Interviewer: The target is a bacterial Panacea domain-containing protein, with this sequence: MNIHDATDYIIVQLTEGGVFLNVLKLQKLLYYCQAWSLAFNRGRLFPDSSFQAWVHGPVSREVYDRFLATKALYSSVNQADVREGFNPETLRQVDRAFINSVLEVYAPLTGDQLEEMTHREDPWLDARAGVSPSARSENAISDEIMQRYYAKRLEAAHA

The starting minibinder is: MTEREEDDELWRNIQNYEAARRARREAADAGLSDEVIDELDDAQNRLMRRILLQLARLGYIAR

Folding the sequences together gives this model.
């Protein structure tokens, strides 16, 4: 699916649910949607989008650019930020159900909690190898490492 | 329910997810109806939701 459709869907779902959303949290929720799509062997949820290993965790450049002129990292994101004419019902039910499942687990956490989690996980750490914790980097996070790392959590449950 | 019992249930859900994923692929390849495909997609979605929630409860996803 298009990452901007997922962005708008997340805004609508969390706004209707009364759940706080800022730019940091939005980026992390999108990251975990892609990560678990790979872990469940569904491929990229966002085929044309990758995530970069920024200081504050994984970031989609396209979503960053969309909000750059109007929002800062901790700025709230709400219904007014949804693209005009967006209709959640035009999305595939399979994609909506998948995103809802990821949101059920991760949306109760704050953006700062989600960032801290990504800082402890192999995909971000691997893309930051040799880069100091505070240094800027736009290194792409590997799909292979994302798939392997999150799928390993499924295998750990078996062991 | 004990942690061991929940781990066993999680493992069964993971196996059932992979079986539903294979069945969905086979049904699509065989040209079965949209209703059969939708039922298999619904089964996969329910299992993925259960798996993710179980991973969170068992501490395999940070909370």
């Amino acid at each position: 699916m298009n990452i901007h459709d997922a962005t708008d869907y997340i805004i609508v779902q969390l706004t209707e649910g009364g759940v706080f959303l800022n730019v940091l949290k939005l980026q992390k929720l999108l990251y975990y949607c892609q990560a678990w799509s790979l872990a469940f062997n569904r491929g990229r949820l966002f085929p044309d989008s990758s995530f970069q290993a920024w200081v504050h965790g994984p970031v989609s450049r396209e979503v960053y650019d969309r909000f750059l002129a109007t929002k800062a990292l901790y700025s709230s994101v709400n219904q007014a930020d949804v693209r005009e004419g967006f209709n959640p019902e035009t999305l595939r039910q399979v994609d909506r159900a998948f995103i809802n499942s990821v949101l059920e687990v991760y949306a109760p956490l704050t953006g700062d909690q989600l960032e801290e989690m990504t800082h402890r996980e192999d995909p971000w750490l691997d893309a930051r190898a040799g880069v100091s914790p505070s240094a800027r980097s736009e290194n792409a996070i590997s799909d292979e490492i994302m798939q392997r790392y999150y799928a390993k959590r499924l295998e750990a449950a078996h062991a | 329910m004990t942690e061991r019992e929940e781990d066993d249930e999680l493992w069964r859900n993971i196996q059932n997810y992979e079986a539903a994923r294979r069945a969905r692929r086979e049904a699509a390849d065989a040209g079965l109806s949209d209703e059969v495909i939708d039922e298999l997609d619904d089964a996969q979605n329910r299992l993925m939701r259960r798996i993710l929630l179980q991973l969170a409860r068992l501490g395999y996803i940070a909370r």

Designer: All structures here, and all verdicts on whether a mutation helps, harms or preserves binding, are computed rather than measured.

Interviewer: Round one mutates the binder with R21N+D41E+N45A+M48Q. What do the original residues touch?

Designer: On the target, Arg21 hydrogen-bonds to the Asn41 backbone, Asp41 meets Val94, Asn45 meets Ala97, and Met48 lies against Phe40, Arg42 and Phe98. The modelled interface deteriorates. Glu41 gains a salt bridge to target Arg92, but Asn21 and Ala45 only graze the surface, and Gln48 loses target Arg42. The blame can't be assigned to one mutation.

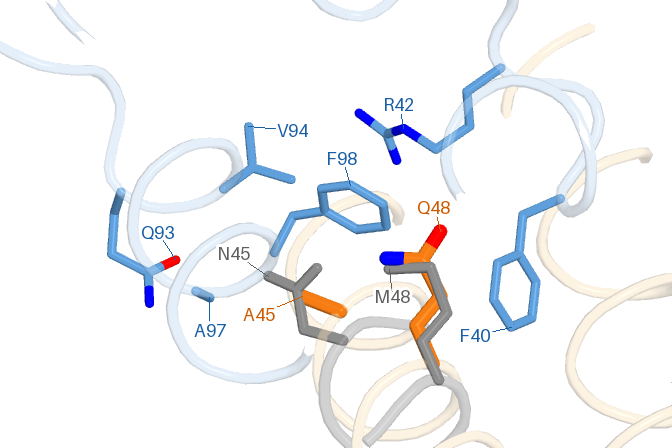
M48Q and N45A near target Phe40, Arg42, Ala97 and Phe98, with old side chains gray, new ones orange and target residues blue. Here and below, any dashes link polar atoms that lie close in one sampled model; the text goes by what most predictions agree on, which may be fewer bonds.

Interviewer: What about L10K+D41S+A56P+A62S?

Designer: The old residues touch target Ala157, Val94, Val105 and Met117, respectively. Again the model worsens. Ser62 hydrogen-bonds to target Arg120, but Lys10 makes only glancing contact and Pro56 holds none. Proline may also distort the second helix.

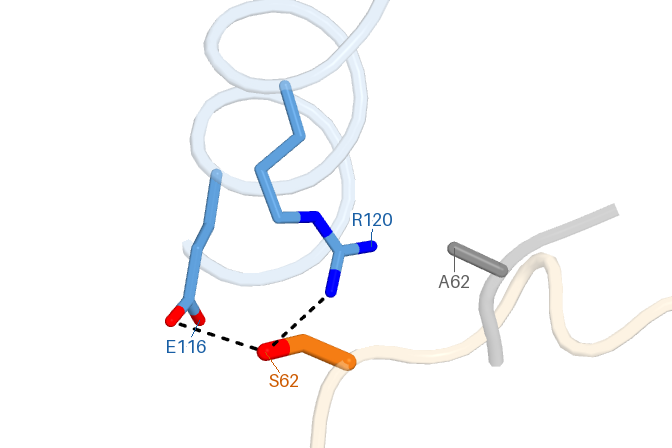
A62S near target Glu116 and Arg120, with the old binder laid onto the new pose.

Interviewer: And R49M alone?

Designer: Binder Arg49 rests on target Ser101 and forms a salt bridge with Glu104. The modelled interface deteriorates. Methionine keeps Ser101, but losing all contact with Glu104 probably costs it.

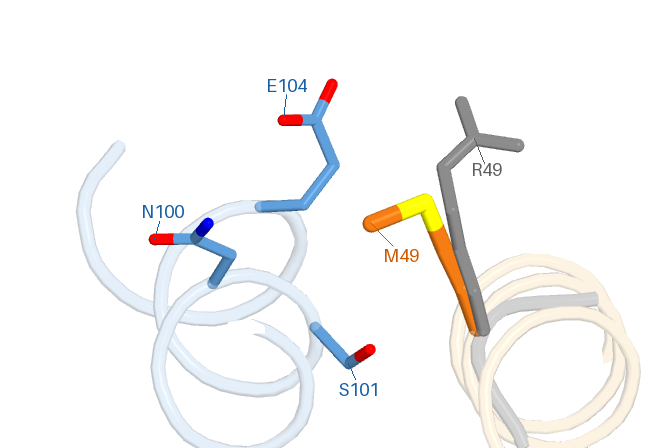
R49M beside target Ser101 and Glu104.

Interviewer: Next is R21N+R25K+D41E+M48E.

Designer: Binder Arg25 has no steady partner, while the others touch target Asn41, Val94 and the Phe40 patch, as before. The prediction holds level, so the baseline stays. Asn21 loses contact, but Glu41 and Glu48 pair with target Arg92 and Arg42, which may compensate.

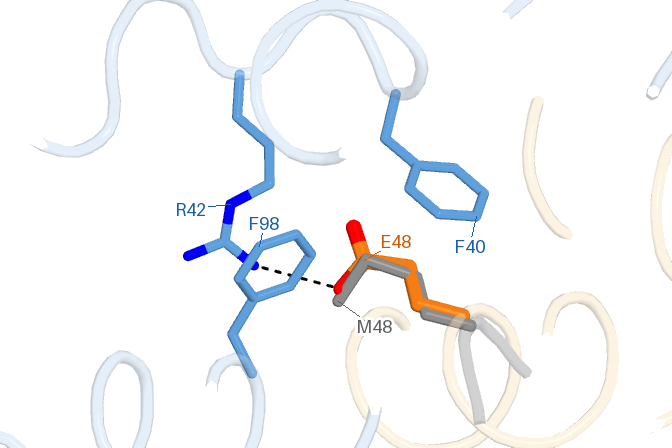
M48E among target Phe40, Arg42 and Phe98.

Interviewer: What does E3R do?

Designer: Glu3, early in the binder's first helix, has no lasting target contact. The modelled interface improves, and this becomes the baseline. Arg3 has none either, so contacts don't explain the gain.

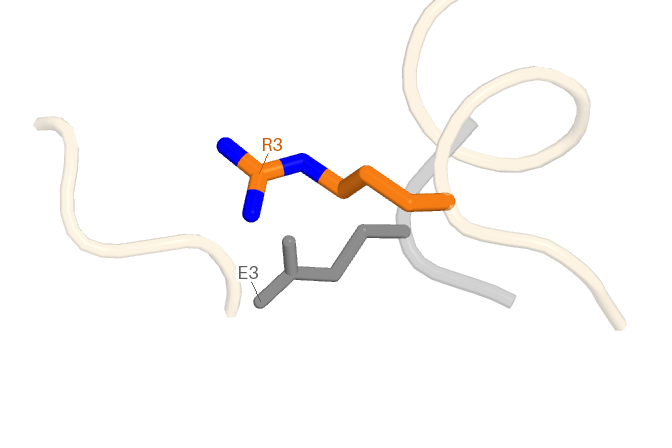
E3R, with no target residue close enough to draw.

Interviewer: How does L52A fare?

Designer: Leu52, in the binder's second helix, nestles among target Trp36, Phe40, Ser101 and Val102. The modelled interface deteriorates sharply, and the binder can no longer be placed reliably. Alanine probably leaves a hole in this largely hydrophobic patch.

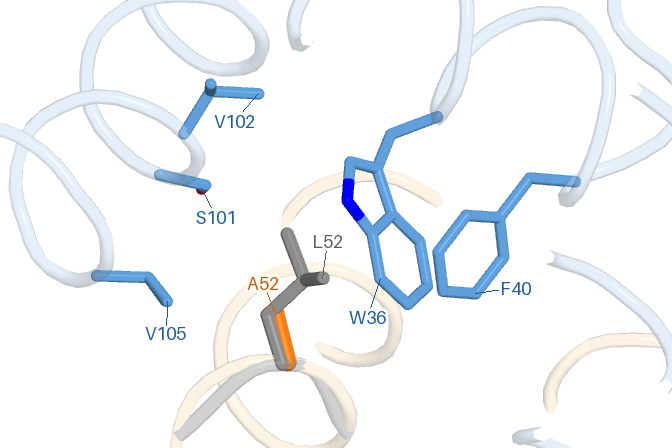
L52A among target Trp36, Phe40, Ser101 and Val102.

Interviewer: Then D7V+W11L+R21E+L55M?

Designer: On the target, Asp7 brushes Ala157, Trp11 lies on His158, Arg21 on Asn41 and Leu55 on Trp36. The result is a poorer modelled interface. Those contacts survive, and Met55 adds target Arg153 and Leu154, so the cause is unclear.

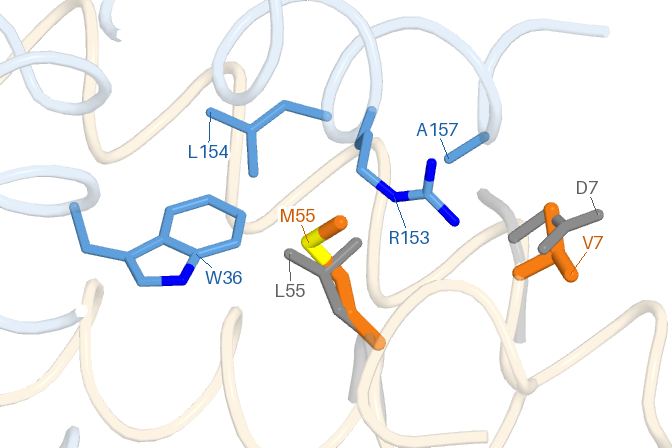
L55M and D7V near target Trp36, Arg153, Leu154 and Ala157.

Interviewer: What happens with N45S?

Designer: Binder Asn45 sits against target Ala97. Here the modelled interface improves, and serine is kept. It only skims target Val94, Ala97 and Ser101, but binder Gln44 gains a hydrogen bond to target Arg42, and binder Asp7 settles on target Ala157. The smaller side chain may let the helices seat better.

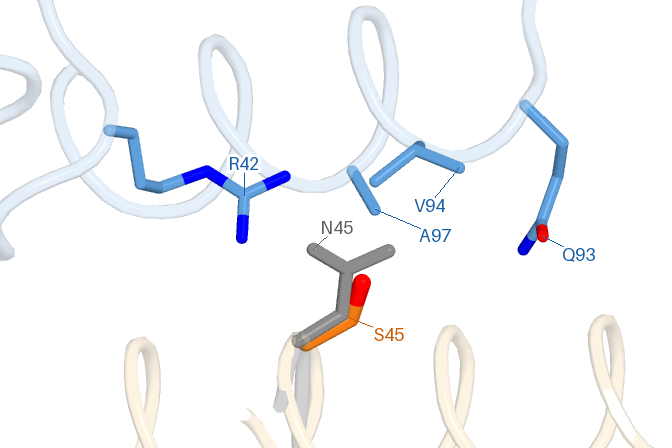
N45S near target Arg42, Val94 and Ala97.

Interviewer: And I14V+E18A, in the first helix?

Designer: Ile14 touches target Leu154, and Glu18 hydrogen-bonds to target Asn41. The pair improves the model and joins the baseline. Val14 retains its contact and Ala18 has none, while binder Trp11 and Tyr17 reach target Glu155 and Arg42, respectively. Trimming may allow a better fit, though neither mutation can be credited alone.

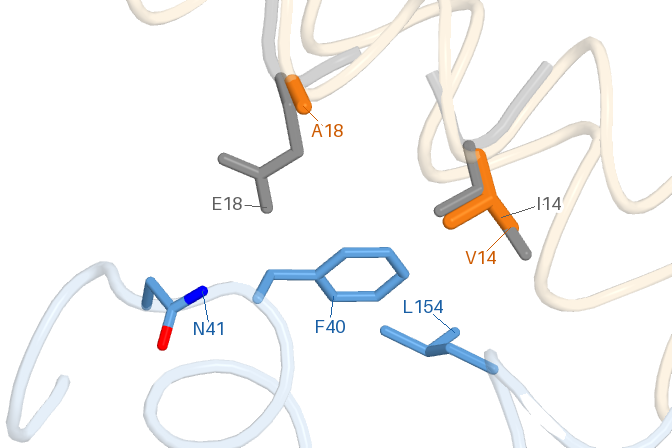
I14V and E18A near target Phe40, Asn41 and Leu154.

Interviewer: Now L10Y.

Designer: Binder Leu10 leans on target Ala157. The modelled interface deteriorates badly. Tyrosine keeps that contact and hydrogen-bonds to the target's Leu154 backbone, but binder Asp7 loses target Ala157, and binder Trp11 loses target Glu155 and its hydrogen bond to His158. The bulky ring likely displaces its neighbours.

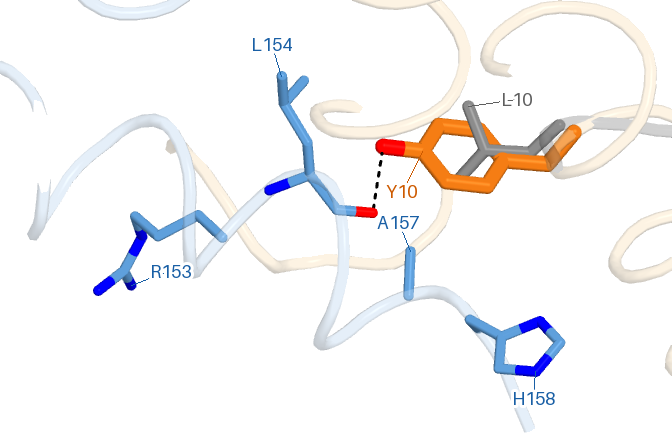
L10Y beside target Leu154, Ala157 and His158.

Interviewer: What of D41W+R49M+A56I+I61M?

Designer: On the target, Asp41 touches Val94, Arg49 holds Ser101 and Glu104, Ala56 meets Val105, and Ile61 meets Trp36 and Tyr106. The deterioration is large, leaving no trustworthy pose. R49M already hurts alone, and added bulk elsewhere may compound it.

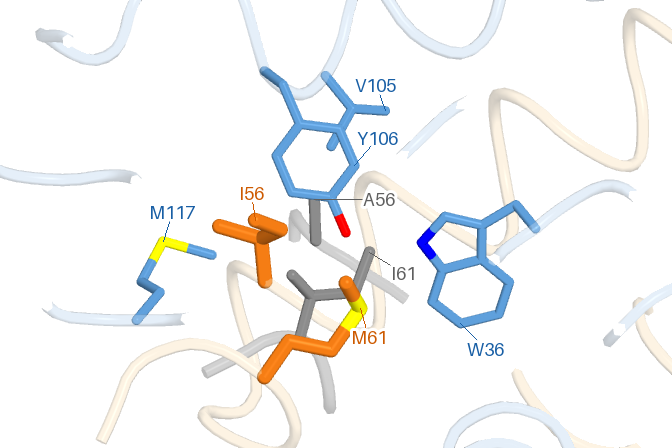
I61M and A56I near target Trp36, Val105 and Tyr106.

Interviewer: How about R21M?

Designer: Binder Arg21 hydrogen-bonds to the target's Asn41 backbone but sits near its similarly charged Arg42. Little changes in the prediction, and arginine stays. Methionine still touches target Asn41, and shedding the repulsion may offset the lost bond.

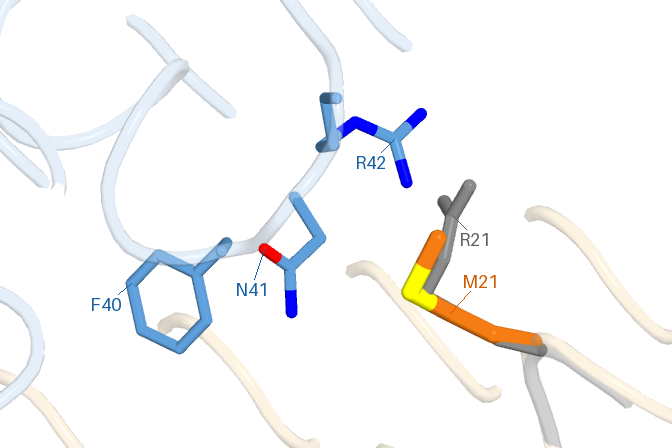
R21M near target Phe40, Asn41 and Arg42.

Interviewer: And S45H?

Designer: Binder Ser45 lightly contacts target Val94, Ala97 and Ser101. With histidine, the modelled interface deteriorates. It hydrogen-bonds to target Arg42 and touches Val94, but binder Asp41 and Leu55 lose target Val94 and Arg153, respectively. The site seems short of room for a ring.

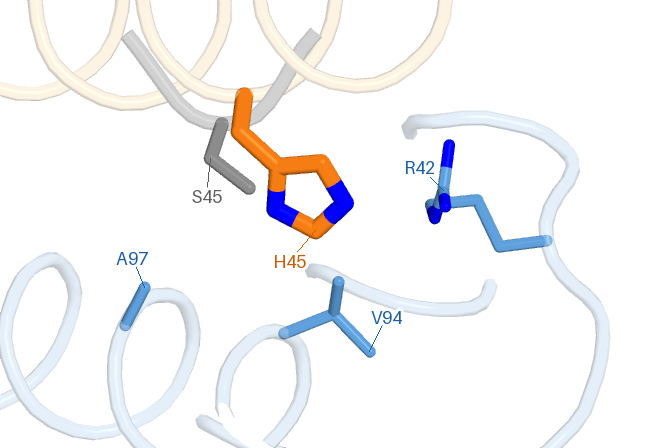
S45H near target Arg42, Val94 and Ala97.

Interviewer: Next comes R49Y+A62P.

Designer: Arg49 has its salt bridge to target Glu104, and Ala62, in the binder's tail, grazes target Met117 and Glu121. The model is about as good as the baseline, which stands. Pro62 remains peripheral. Unlike methionine, Tyr49 covers both target Ser101 and Glu104, so packing may substitute for the charge pair.

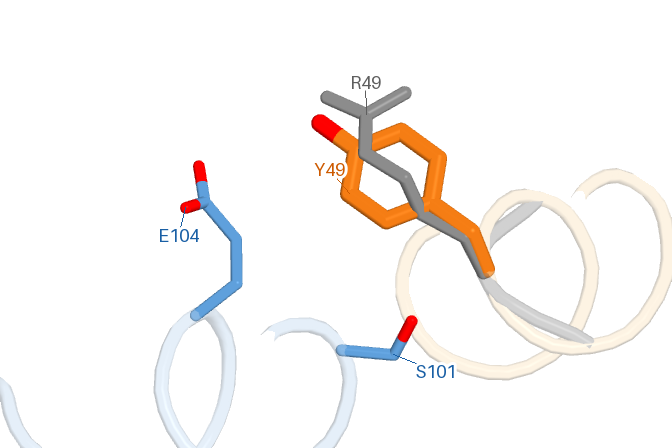
R49Y beside target Ser101 and Glu104.

Interviewer: What does Q44D bring?

Designer: Binder Gln44 hydrogen-bonds to target Arg42. The modelled interface is essentially unchanged, so glutamine remains. Despite its opposite charge, aspartate hardly reaches that arginine, perhaps being too short, and contacts elsewhere are both gained and lost.

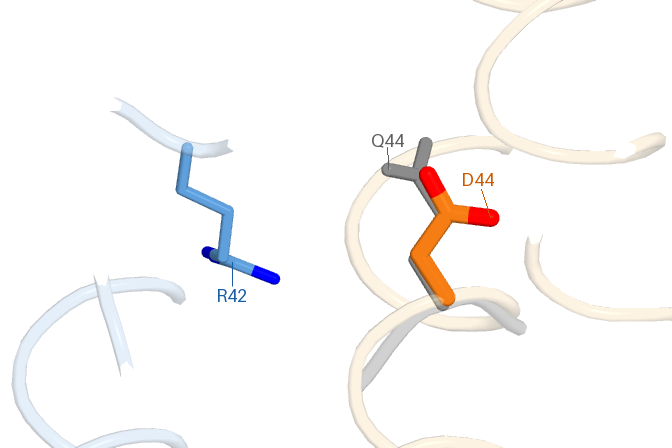
Q44D beside target Arg42.

Interviewer: And L40Y+Q44M+L55G+A56K?

Designer: Binder Leu40 has no steady partner. On the target, Gln44 bonds to Arg42, Leu55 lies on Trp36 and Arg153, and Ala56 touches Val105. The modelled interface improves, and all four are carried forward. Tyr40, Met44 and Gly55 make no stable contact, but Lys56 rests on target Val105 and hydrogen-bonds to its backbone, while binder Ile51 gains target Leu154. Lysine's reach and the room glycine frees may both help, but neither is isolated.

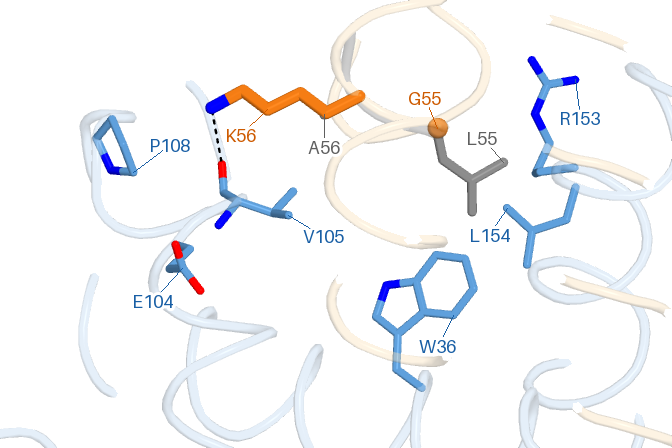
A56K and L55G near target Trp36, Val105, Arg153 and Leu154.

Interviewer: What follows from L53M?

Designer: Binder Leu53 lies against target Glu104. The prediction is comparable, and leucine stays. Methionine makes the same contact, suggesting either nonpolar chain serves, although binder Arg49 loses some packing there.

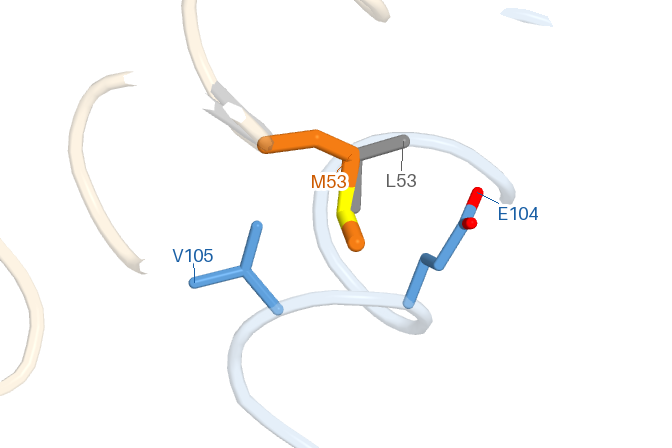
L53M beside target Glu104 and Val105.

Interviewer: And M48E by itself?

Designer: Binder Met48 touches target Phe40, Arg42 and Phe98. The modelled interface holds steady, and methionine is retained. Glutamate keeps both rings and forms a salt bridge with that arginine, which may repay the cost of placing a charge beside them.

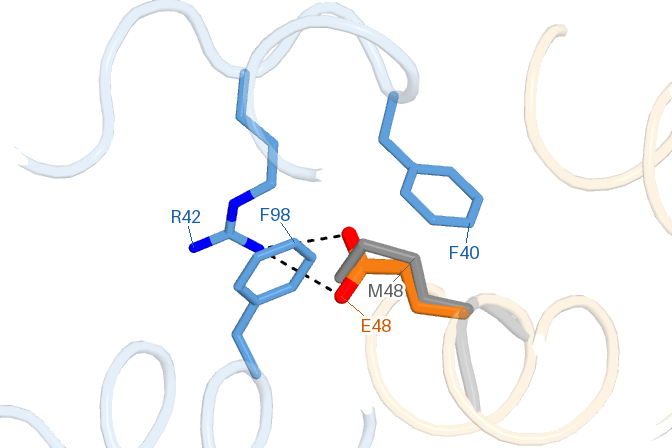
M48E against target Phe40, Arg42 and Phe98.

Interviewer: Which design is best overall?

Designer: The one from round sixteen, carrying E3R+I14V+E18A+L40Y+Q44M+N45S+L55G+A56K. Its modelled interface is confident and far better than the starting one. Its sequence is: MTRREEDDELWRNVQNYAAARRARREAADAGLSDEVIDEYDDAMSRLMRRILLQGKRLGYIAR

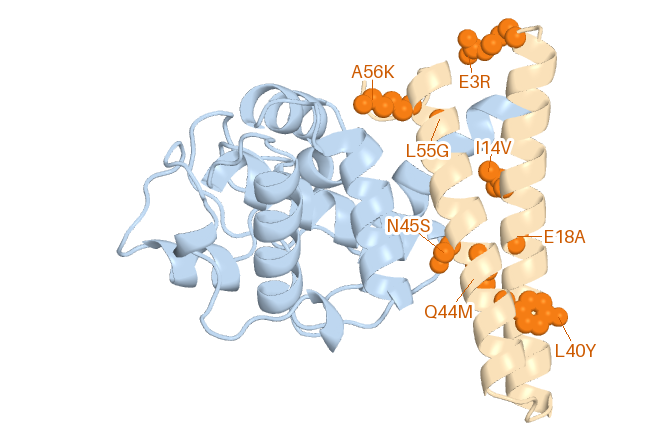
The final complex, with the target pale blue, the binder pale orange and side chains that differ from the start as orange spheres.

Interviewer: So what does this target want from a binder?

Designer: The predictions favor a hydrophobic core, with binder Leu52 filling the patch around target Trp36 and Phe40, flanked by binder Tyr17, Ile51 and Ile61. Binder position 48 accepts methionine or glutamate against target Phe40, Arg42 and Phe98. Position 49 seems to need a side chain that reaches target Glu104, as arginine does. Binder Leu10 and Trp11 cover target Ala157 and His158.

Around that core, the models favor a small serine at binder position 45 and, as part of a combination, glycine at 55 with lysine at 56. They disfavor alanine at 52, methionine at 49, tyrosine at 10 and histidine at 45. In those last two cases, a new hydrogen bond comes with lost contacts elsewhere and a poorer predicted fit.